# An antibody Fv on the helices and loop of a DinB family protein

The surface covered here belongs to a DinB family protein from Flavobacteriaceae. It consists of neighboring helices and a short loop, with nonpolar side chains set among glutamates and lysines.

Target sequence: MNDPKNIAEEFSKNLERFRDLLENCTAEERNWKPSPSSWCLLELLGHLYDEECFDFRARIQHLFEHPNTAPPPIDPQGWVETHAYLKQDYGIAWKRFAKAREESLLWLQKNEEGPWQNEFNHPHFGRMSAALFLTNWLAHDYFHLRQIYKIKALFLEHHRGHSINYAGGL

Starting antibody Fv: VH: EVQLQESGPSLVKPSQTLSLTCSVTGDSVTLRIWSWIRKFPGNKLEYMGYIFLKGITNYHPSLKSRISITRDTSKNQYYLQLNSVTTEDTATYYCASGPYTVWGAGTTVTVSS VL: DIVLTQSPATLSVTPGDSVSLSCRASQSVGQYLHWYQQKSHESPRLLIKYANILHSGIPSRFSGSGSGTDFTLSINSVETEDFGMYFCQQSSDDPPTFGGGTKLEIK

In silico complex, binder last:
């Protein structure tokens, strides 16, 4: 699973999983939040796009080009406001993420035999390599797939008006 | 181990469509980048284009109006079609995996009346 | 399209000589520059990837250097099996492009 080729295959499968869960959500569901401090699906789409383009892919590309140099900092929480996630059109946000993932897949397949061991020394996390970012990029997919399923289960409960505790815990 | 083998006609008449097949063994055509590259008389190489994912293609701009790259996942093959050929399309055609990895043996195509 | 200019067009040497081949890009390609060898009647063979990484199975007498727009392939102590064509290729921008080649021939 840590082979760049195998990870790229999982990213392709995950794009279809995201498509099944997100592409055709109802207007009611898109902006619904499980709690005031939680993200809705629209905010999550904005986050998925920004992490794809400006976190994981960008940091791997930086290490390919500038080994031993720290990548620029990121601000995922700040991006919610500065990139105005809640003001975006949902259909456009979905298409933008899907296109970004396709561009990522193209880049990964072009660079399967690249310098994946290039790294820098993070002041708090130690040695961080392009391969480490790739592994965490795939983990990020799975963490957000879990989050989407949680939102959908809670929305089902909200919309139907019946407790879902009989089915188990979230 | 990935292996690629080109097949198709060695002679095509001007204005016809050149059609070539690349047979792939040792990997699936579904996820990798699968390319066509040609070498002209005089040793100039041209990257013609590629296909990846669910059929996403990218073509050399000079060929965009007449090139098509497609695939058949059940046969593990991908294809080149080049419409409206001229004598300037005479070349050795290679299929290749990725931008710099494994190349087929090549097939020489002459375009002549 | 990114144009890659290779020089010299032909390089005549005696086995045992050390040589350098040049590739210059019309705009920066970063580290996304690769070198191929093509002998008569063979398909191209990858030598160097990402400017300076030796591909698996390639003899250590081959090396690459450079970044951005100027790149060099070096062969220390040329052997008789090294004669043939050498091409650079960029993968920074689509379409990928090749240089015009350098012919390495026996003096």
């Amino acid at each position: 699973m840590n082979d760049p080729k195998n990870i790229a295959e999982e990213f392709s499968k995950n794009l279809e999983r995201f498509r099944d869960l997100l592409e055709n959500c109802t207007a009611e569901e898109r902006n619904w939040k499980p709690s005031p401090s939680s993200w809705c699906l629209l905010e999550l789409l904005g986050h998925l796009y920004d992490e794809e383009c400006f976190d994981f892919r960008a940091r791997i590309q930086h290490l390919f080009e500038h080994p031993n140099t720290a990548p620029p900092p990121i601000d995922p929480q700040g991006w919610v406001e500065t990139h105005a996630y809640l003001k975006q059109d949902y259909g456009i946000a979905w298409k933008r993420f899907a296109k970004a993932r396709e561009e990522s897949l193209l880049w990964l397949q072009k660079n399967e035999e690249g310098p994946w061991q290039n790294e820098f020394n993070h002041p708090h996390f130690g040695r961080m390599s392009a391969a480490l970012f790739l592994t965490n990029w795939l983990a990020h997919d799975y963490f957000h797939l879990r989050q989407i399923y949680k939102i959908k289960a809670l929305f089902l409960e909200h919309h139907r008006g019946h407790s879902i505790n009989y089915a188990g815990g979230l | 181990e990935v292996q690629l083998q080109e097949s198709g006609p060695s002679l095509v008449k001007p204005s016809q469509t050149l059609s070539l097949t690349c047979s792939v063994t040792g990997d699936s055509v579904t996820l990798r980048i699968w390319s066509w590259i040609r070498k002209f008389p005089g040793n100039k190489l041209e990257y013609m284009g590629y296909i990846f994912l669910k059929g996403i293609t990218n073509y050399h701009p000079s060929l965009k109006s007449r090139i098509s790259i497609t695939r058949d996942t059940s046969k593990n093959q991908y294809y080149l079609q080049l419409n409206s050929v001229t004598t300037e399309d005479t070349a050795t055609y290679y299929c290749a995996s990725g931008p710099y990895t494994v190349w087929g043996a090549g097939t020489t195509v002459t375009v002549s009346s | 399209d990114i144009v890659l200019t290779q020089s010299p067009a032909t390089l005549s040497v005696t086995p045992g000589d050390s040589v350098s081949l040049s590739c210059r890009a019309s705009q920066s390609v970063g580290q996304y520059l690769h070198w191929y060898q093509q002998k008569s009647h063979e398909s191209p063979r990858l030598l160097i990837k990402y400017a300076n990484i030796l591909h698996s199975g390639i003899p250590s007498r081959f090396s690459g250097s450079g970044s951005g727009t100027d790149f060099t392939l070096s062969i220390n102590s040329v052997e008789t099996e090294d004669f043939g064509m050498y091409f650079c290729q960029q993968s920074s921008d689509d379409p990928p492009t090749f240089g015009g080649g350098t012919k390495l021939e026996i003096k």

Nothing here is measured in a laboratory: every structure and every outcome is computed. Binder residues carry H: for the heavy chain or L: for the light chain, and target residues have no prefix. Numbering runs sequentially along each chain, not by an antibody scheme.

At the start, the heavy chain lies mainly across the helices bearing Lys5 to Glu16 and Glu102 to Lys110. The light chain covers Glu65, Trp107 and the loop from Asn111 to Pro115. Each candidate is compared with the parent, the best design so far.

## CDR-H2 and the edges of the site

The first candidate combines H:Ile56Leu with L:Ile53Met. H:Ile56 rests against Glu102, while L:Ile53 only grazes Pro115. Modeling suggests that the binder gains affinity, and this becomes the parent. H:Leu56 has no steady contact here, but L:Met53 lies against Gly114 and Pro115. The longer, flexible methionine probably reaches the loop more easily, although its effect is not isolated.

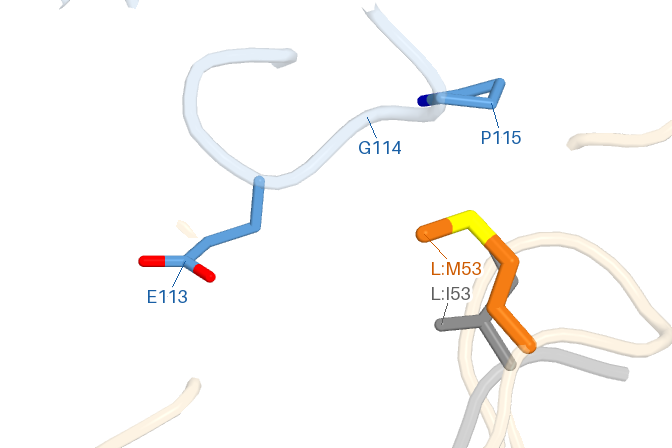
L:Ile53Met beside Gly114 and Pro115, with the old side chain gray, the new one orange and target residues blue. Each close-up shows one of several predicted models, with close polar atoms joined by dashes; the description keeps to bonds found in a majority of the models.

Next come H:Tyr50Val and H:Leu53Phe, at residues that touch Leu106 and Leu105, respectively. This variant is predicted to lose affinity, so the parent stays. H:Phe53 keeps Leu105 and adds Ser12, but H:Val50 loses steady contact with the target. Uncovering the nonpolar Leu106 is a plausible cost.

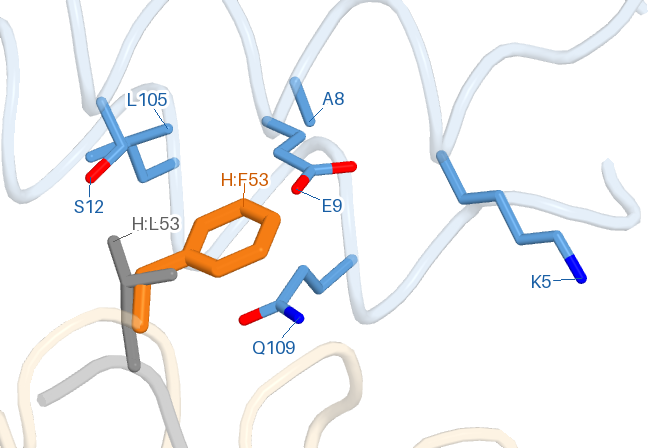
H:Leu53Phe with Ser12, Leu105 and nearby target residues.

H:Thr101Arg changes a CDR-H3 residue lying against Glu113, and L:Gly30Ser a CDR-L1 residue with no steady contact. Predicted affinity turns out higher, and both substitutions are carried forward. H:Arg101 forms a salt bridge with Glu113, while L:Ser30 just brushes Glu65. A positive charge beside this acidic loop is the likelier contributor.

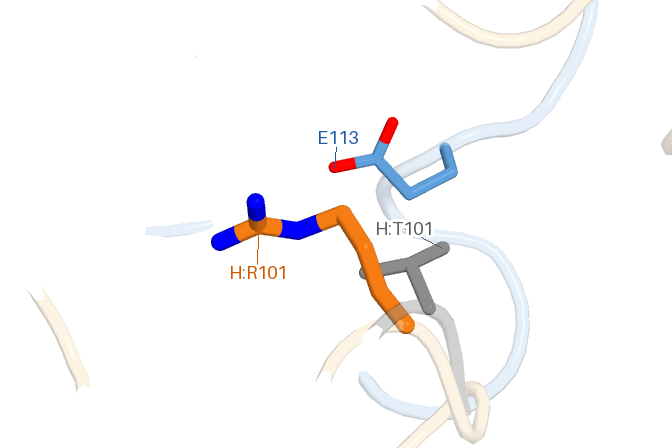
H:Thr101Arg beside Glu113.

The next pair is L:Gln31Val and L:Ser92Lys. L:Gln31 skims Phe64 and Glu65, and L:Ser92 has no lasting contact. The models indicate a gain in affinity, making this the new parent. L:Val31 settles against Glu65, perhaps because a compact side chain fits better there. L:Lys92 finds no steady partner, so contacts do not explain any part it plays.

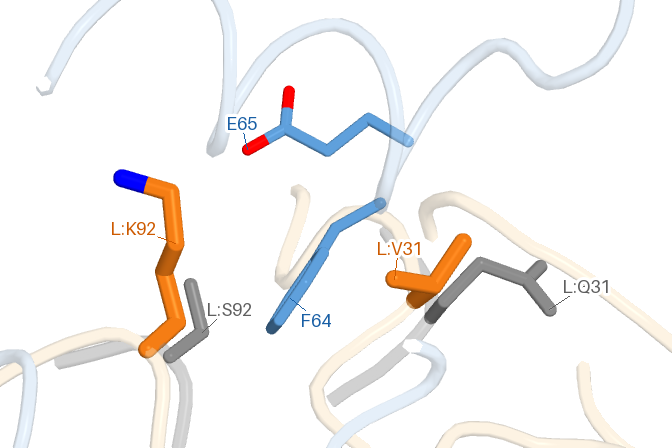
L:Gln31Val and L:Ser92Lys, with Phe64 and Glu65 drawn on the target.

## CDR-H1, CDR-H2 and the light-chain tyrosines

H:Arg32Tyr and H:Ile33Arg alter adjacent CDR-H1 residues. H:Arg32 forms a salt bridge with Glu112 and lies against the like-charged Lys5; H:Ile33 touches Leu106, Gln109 and Lys110. The variant loses a great deal of predicted affinity and is set aside. H:Tyr32 hydrogen-bonds to Lys5 but cannot form the salt bridge. H:Arg33 gives up Leu106 and brings a positive charge near Lys110. Either change could be costly.

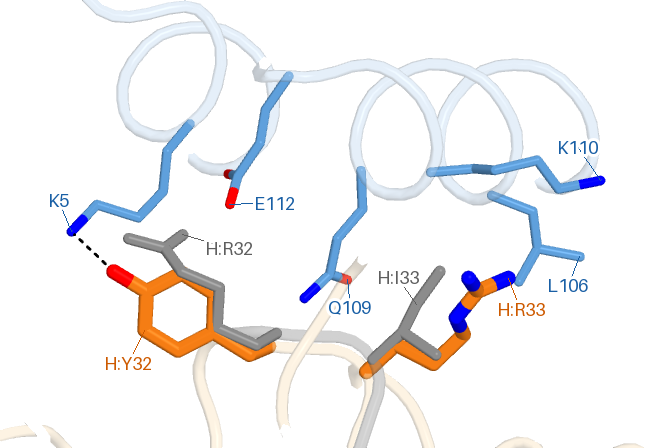
H:Arg32Tyr and H:Ile33Arg among Lys5, Leu106, Gln109, Lys110 and Glu112.

L:Tyr32Phe and L:Tyr50Leu replace two light-chain tyrosines. L:Tyr32 hydrogen-bonds to Glu65 and leans on Trp107. L:Tyr50 hydrogen-bonds to Asn111 and covers Phe64 and Glu113 to Pro115. Computed affinity turns out far lower, and the parent is kept. L:Phe32 preserves the packing but lacks the hydroxyl for Glu65, while L:Leu50 only grazes the loop. Losing both hydrogen bonds and one broad ring probably explains the drop.

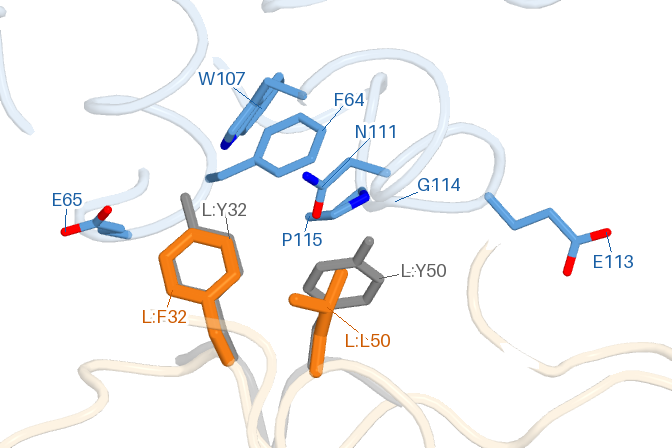
L:Tyr32Phe and L:Tyr50Leu with Glu65, Trp107 and the loop from Asn111 to Pro115.

H:Arg32Tyr returns, again replacing the partner of Lys5 and Glu112, now with L:Val31His at the residue against Glu65. Modeling suggests a loss of affinity, and neither is kept. H:Tyr32 again hydrogen-bonds to Lys5 without a salt bridge to Glu112. L:His31 makes only glancing contact, and neighboring light-chain contacts with Phe64 and Glu65 disappear. Both tyrosine variants point to a role for the arginine, though neither tests it alone.

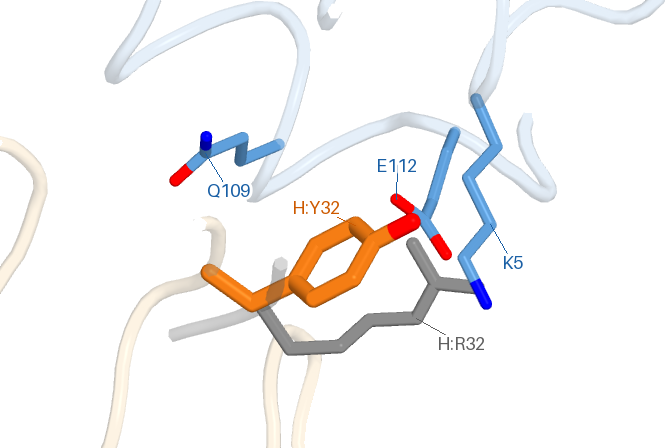
H:Arg32Tyr with Lys5, Gln109 and Glu112.

In CDR-H2, H:Leu53Arg is paired with H:Lys54Tyr. H:Leu53 touches Leu105, and H:Lys54 forms a salt bridge with Glu16 close to the like-charged Arg19. This variant is expected to keep about the same affinity, so the parent stands. H:Arg53 retains Leu105, hydrogen-bonds to Ser12 and forms a salt bridge with Glu102, while H:Tyr54 hydrogen-bonds to Glu16. One salt bridge may simply replace another.

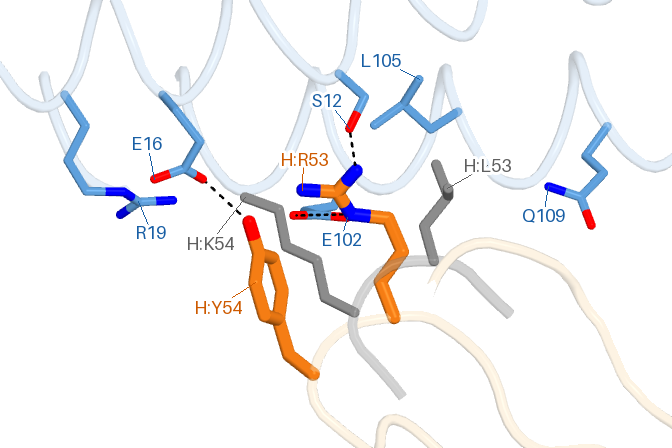
H:Leu53Arg and H:Lys54Tyr near Ser12, Glu16, Glu102 and Leu105.

H:Leu56Tyr changes a residue in faint contact with Glu102, and L:Tyr50Glu the ring spanning Phe64 and the loop. Predicted affinity falls sharply, leaving the parent in place. H:Tyr56 makes no steady contact. L:Glu50 keeps only Gly114 and Pro115, losing the Asn111 hydrogen bond and placing an acid near Glu113. As with leucine here, the missing tyrosine is the likely problem.

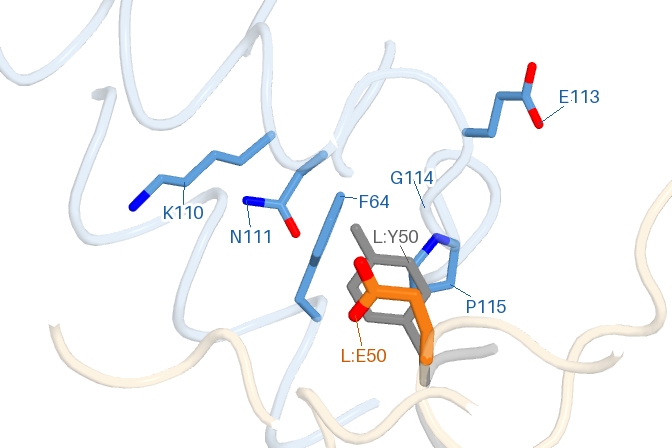
L:Tyr50Glu with Phe64, Asn111, Glu113, Gly114 and Pro115.

## The heavy-chain loops along the helices

H:Ile33Leu and H:Pro99Gly come next. H:Ile33 touches Leu106, Gln109 and Lys110, and H:Pro99 touches Glu113. The models show a gain in affinity, and the candidate becomes the parent. Both new residues make less contact: H:Leu33 keeps only Gln109, and H:Gly99 skims the target. However, H:Arg32 gains a hydrogen bond to the Lys5 backbone, and H:Leu53 trades Leu105 for Ala8 and a backbone hydrogen bond with Gln109. The benefit may come from the loops settling differently.

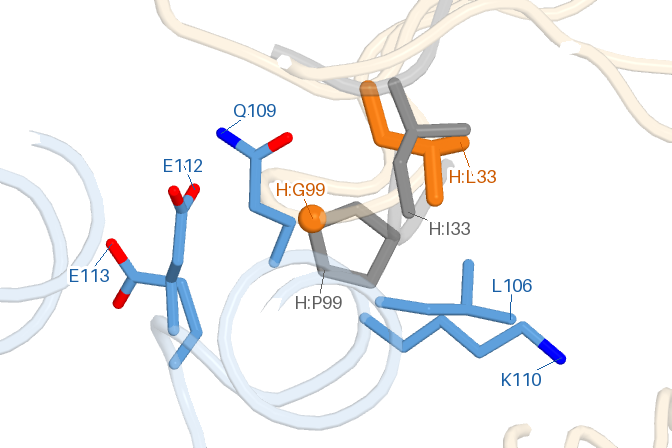
H:Ile33Leu and H:Pro99Gly with Leu106, Gln109, Lys110, Glu112 and Glu113.

H:Lys54Arg alters the salt-bridge partner of Glu16, and H:Tyr100Leu a ring lying against Lys5 and Glu113. The variant loses predicted affinity and is not kept. H:Arg54 pairs with both Glu16 and Glu102, still near Arg19, but H:Leu100 has no steady contact. The extra salt bridge apparently cannot offset the lost ring and the lost hydrogen bond from H:Arg32 to Lys5.

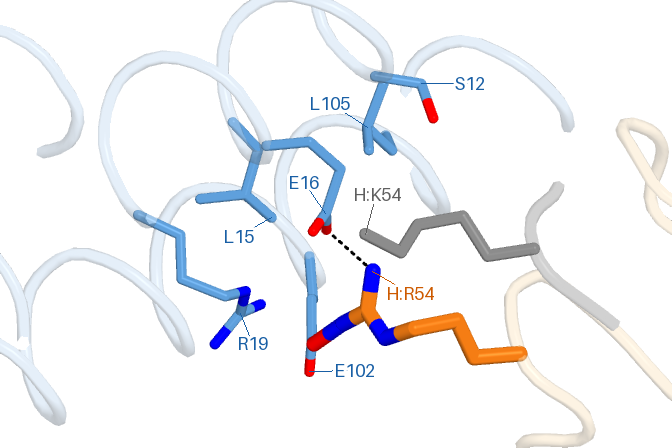
H:Lys54Arg with Glu16, Arg19 and Glu102.

H:Leu31His accompanies H:Arg32Phe. H:Leu31 rests on Glu9 and makes a backbone hydrogen bond with Gln109; H:Arg32 holds the Lys5 backbone and Glu112. Modeled affinity turns out lower, so the parent remains. H:His31 hydrogen-bonds to Glu9 but loses Gln109. H:Phe32 touches Lys5 and Glu112 without bonding to either, suggesting again that a ring does not replace arginine's polar interactions.

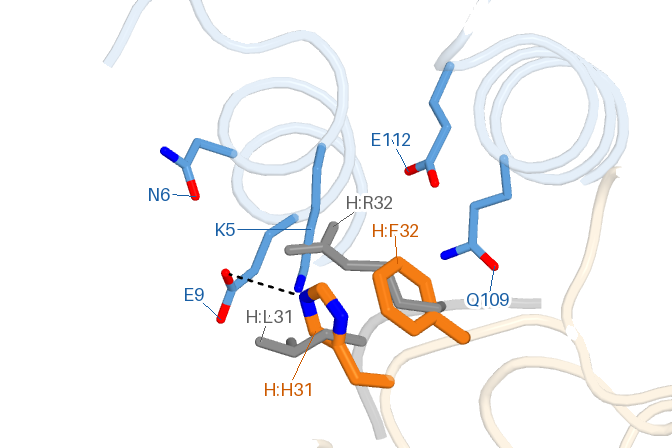
H:Leu31His and H:Arg32Phe near Lys5, Glu9, Gln109 and Glu112.

H:Leu53Asn and H:Leu56Asn make two leucines polar. H:Leu53 contacts Ala8, Glu9 and Gln109, and H:Leu56 now rests on Glu102. Modeling suggests that the binder loses affinity, and the parent is retained. H:Asn53 has only a hydrogen bond to Ser12, and H:Asn56 has no steady contact. Since arginine was tolerated at H:53 in an earlier pair, lost reach and packing may matter more than polarity itself.

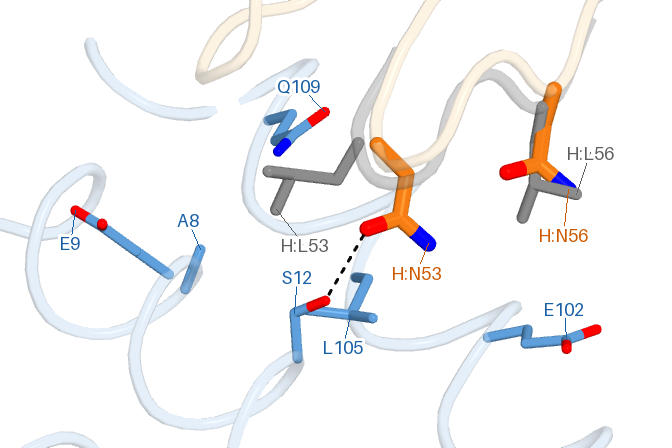
H:Leu53Asn and H:Leu56Asn with Ala8, Glu9, Ser12, Glu102 and Gln109.

## Aromatic and charged contacts across both chains

H:Tyr50His replaces a ring against Leu106 and Lys110. With it comes L:Lys49Glu, at a framework lysine that binds Glu113 through a salt bridge and a hydrogen bond to its backbone. The variant is predicted to lose much of its affinity and is dropped. The models give no reliable binding position, so new contacts cannot be described. Repulsion between L:Glu49 and Glu113 is a reasonable guess, but the smaller H:His50 may contribute.

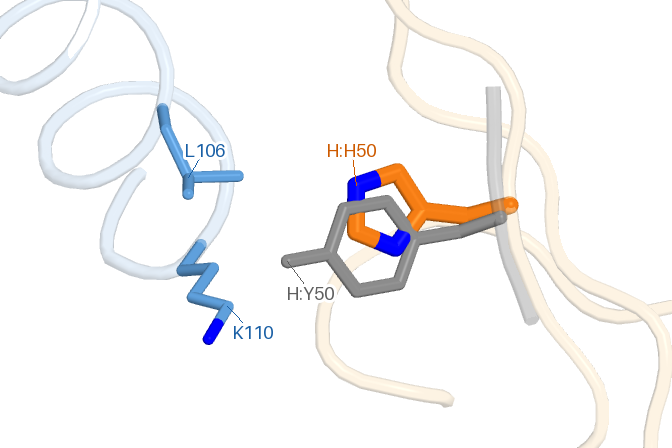
H:Tyr50His near Leu106 and Lys110, with the variant laid onto the parent's pose.

H:Leu31Phe changes the residue meeting Glu9 and Gln109, and L:Tyr32Arg the one meeting Glu65 and Trp107. Computed affinity turns out much lower, and the parent stays. H:Phe31 preserves the leucine's contacts, whereas L:Arg32 only brushes Glu65, Trp107 and Asn111. The light-chain change is the likelier cause: an opposite charge near Glu65 need not form a salt bridge, and both the ring and its hydrogen bond are gone.

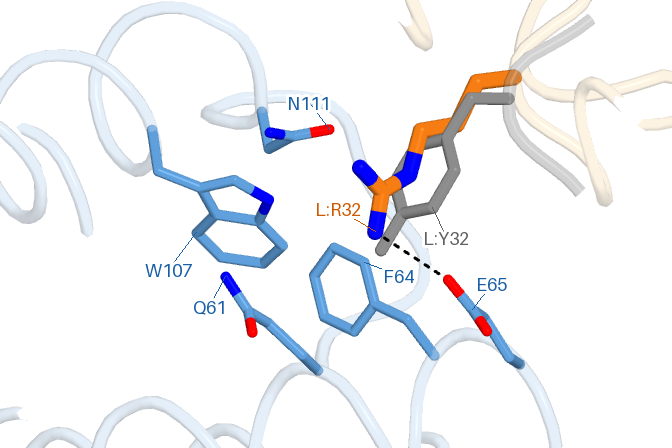
L:Tyr32Arg with Glu65, Trp107 and Asn111.

H:Arg32Ala and H:Phe52Asn shorten the residue bridging Lys5 and Glu112 and the one covering Leu106. The models indicate a large loss of affinity, and neither is adopted. H:Ala32 grazes Lys5 and Gln109, H:Asn52 grazes Gln109, and H:Leu31 loses its backbone hydrogen bond. Removing a polar anchor and nonpolar packing together probably loosens the heavy chain's hold.

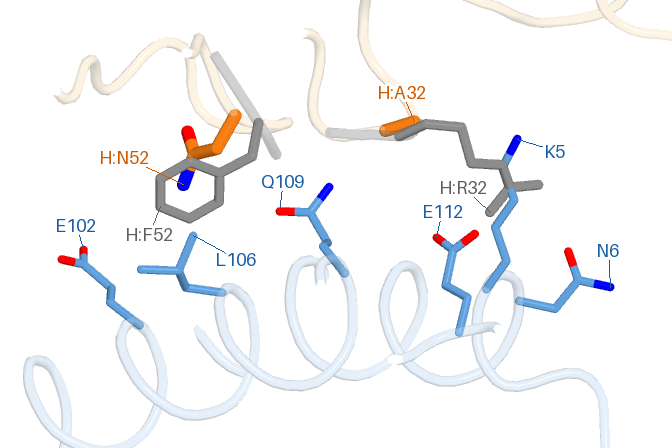
H:Arg32Ala and H:Phe52Asn with Lys5, Leu106, Gln109 and Glu112.

## The whole interface

The best design carries H:Ile33Leu, H:Ile56Leu, H:Pro99Gly, H:Thr101Arg, L:Gly30Ser, L:Gln31Val, L:Ile53Met and L:Ser92Lys. Its predicted binding is far better than that of the starting Fv, and its interface is modeled with confidence.

Final sequence: VH: EVQLQESGPSLVKPSQTLSLTCSVTGDSVTLRLWSWIRKFPGNKLEYMGYIFLKGLTNYHPSLKSRISITRDTSKNQYYLQLNSVTTEDTATYYCASGGYRVWGAGTTVTVSS VL: DIVLTQSPATLSVTPGDSVSLSCRASQSVSVYLHWYQQKSHESPRLLIKYANMLHSGIPSRFSGSGSGTDFTLSINSVETEDFGMYFCQQSKDDPPTFGGGTKLEIK

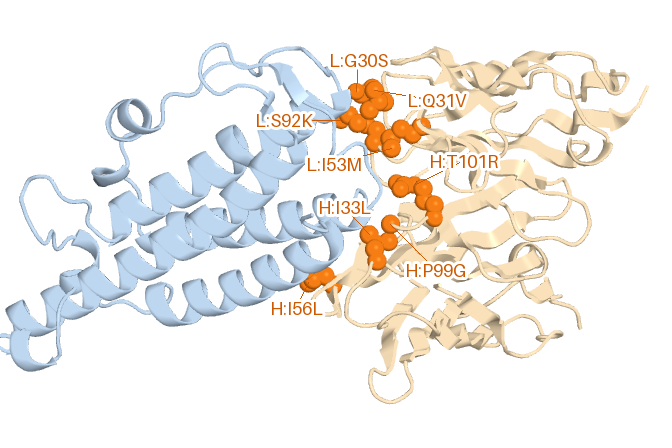
The final complex, with the target pale blue, the binder pale orange and side chains that differ from the start as orange spheres.

Because substitutions come in pairs, the preferences at single positions remain inferences. The predictions favor tyrosines at L:32 and L:50, whose rings cover Trp107, Phe64 and the loop while they hydrogen-bond to Glu65 and Asn111. They also favor aromatic residues at H:50 and H:52 over Leu106, and at H:100 against Lys5 and Glu113.

Around these rings, the models prefer positive side chains for the acidic loop: H:Arg32 for Glu112 and L:Lys49 for Glu113. H:Arg101 also suits this region, although in the final model it hydrogen-bonds to the Lys110 backbone instead of pairing with Glu113. Leucines at H:31, H:33 and H:53 fit around Gln109, compact L:Val31 fits Glu65, and L:Met53 reaches Pro115, with flexible glycine accepted at H:99.

The predictions argue against acids facing Glu113, against replacing H:Arg32, and against giving up a well-seated aromatic ring, even when a new polar contact appears elsewhere.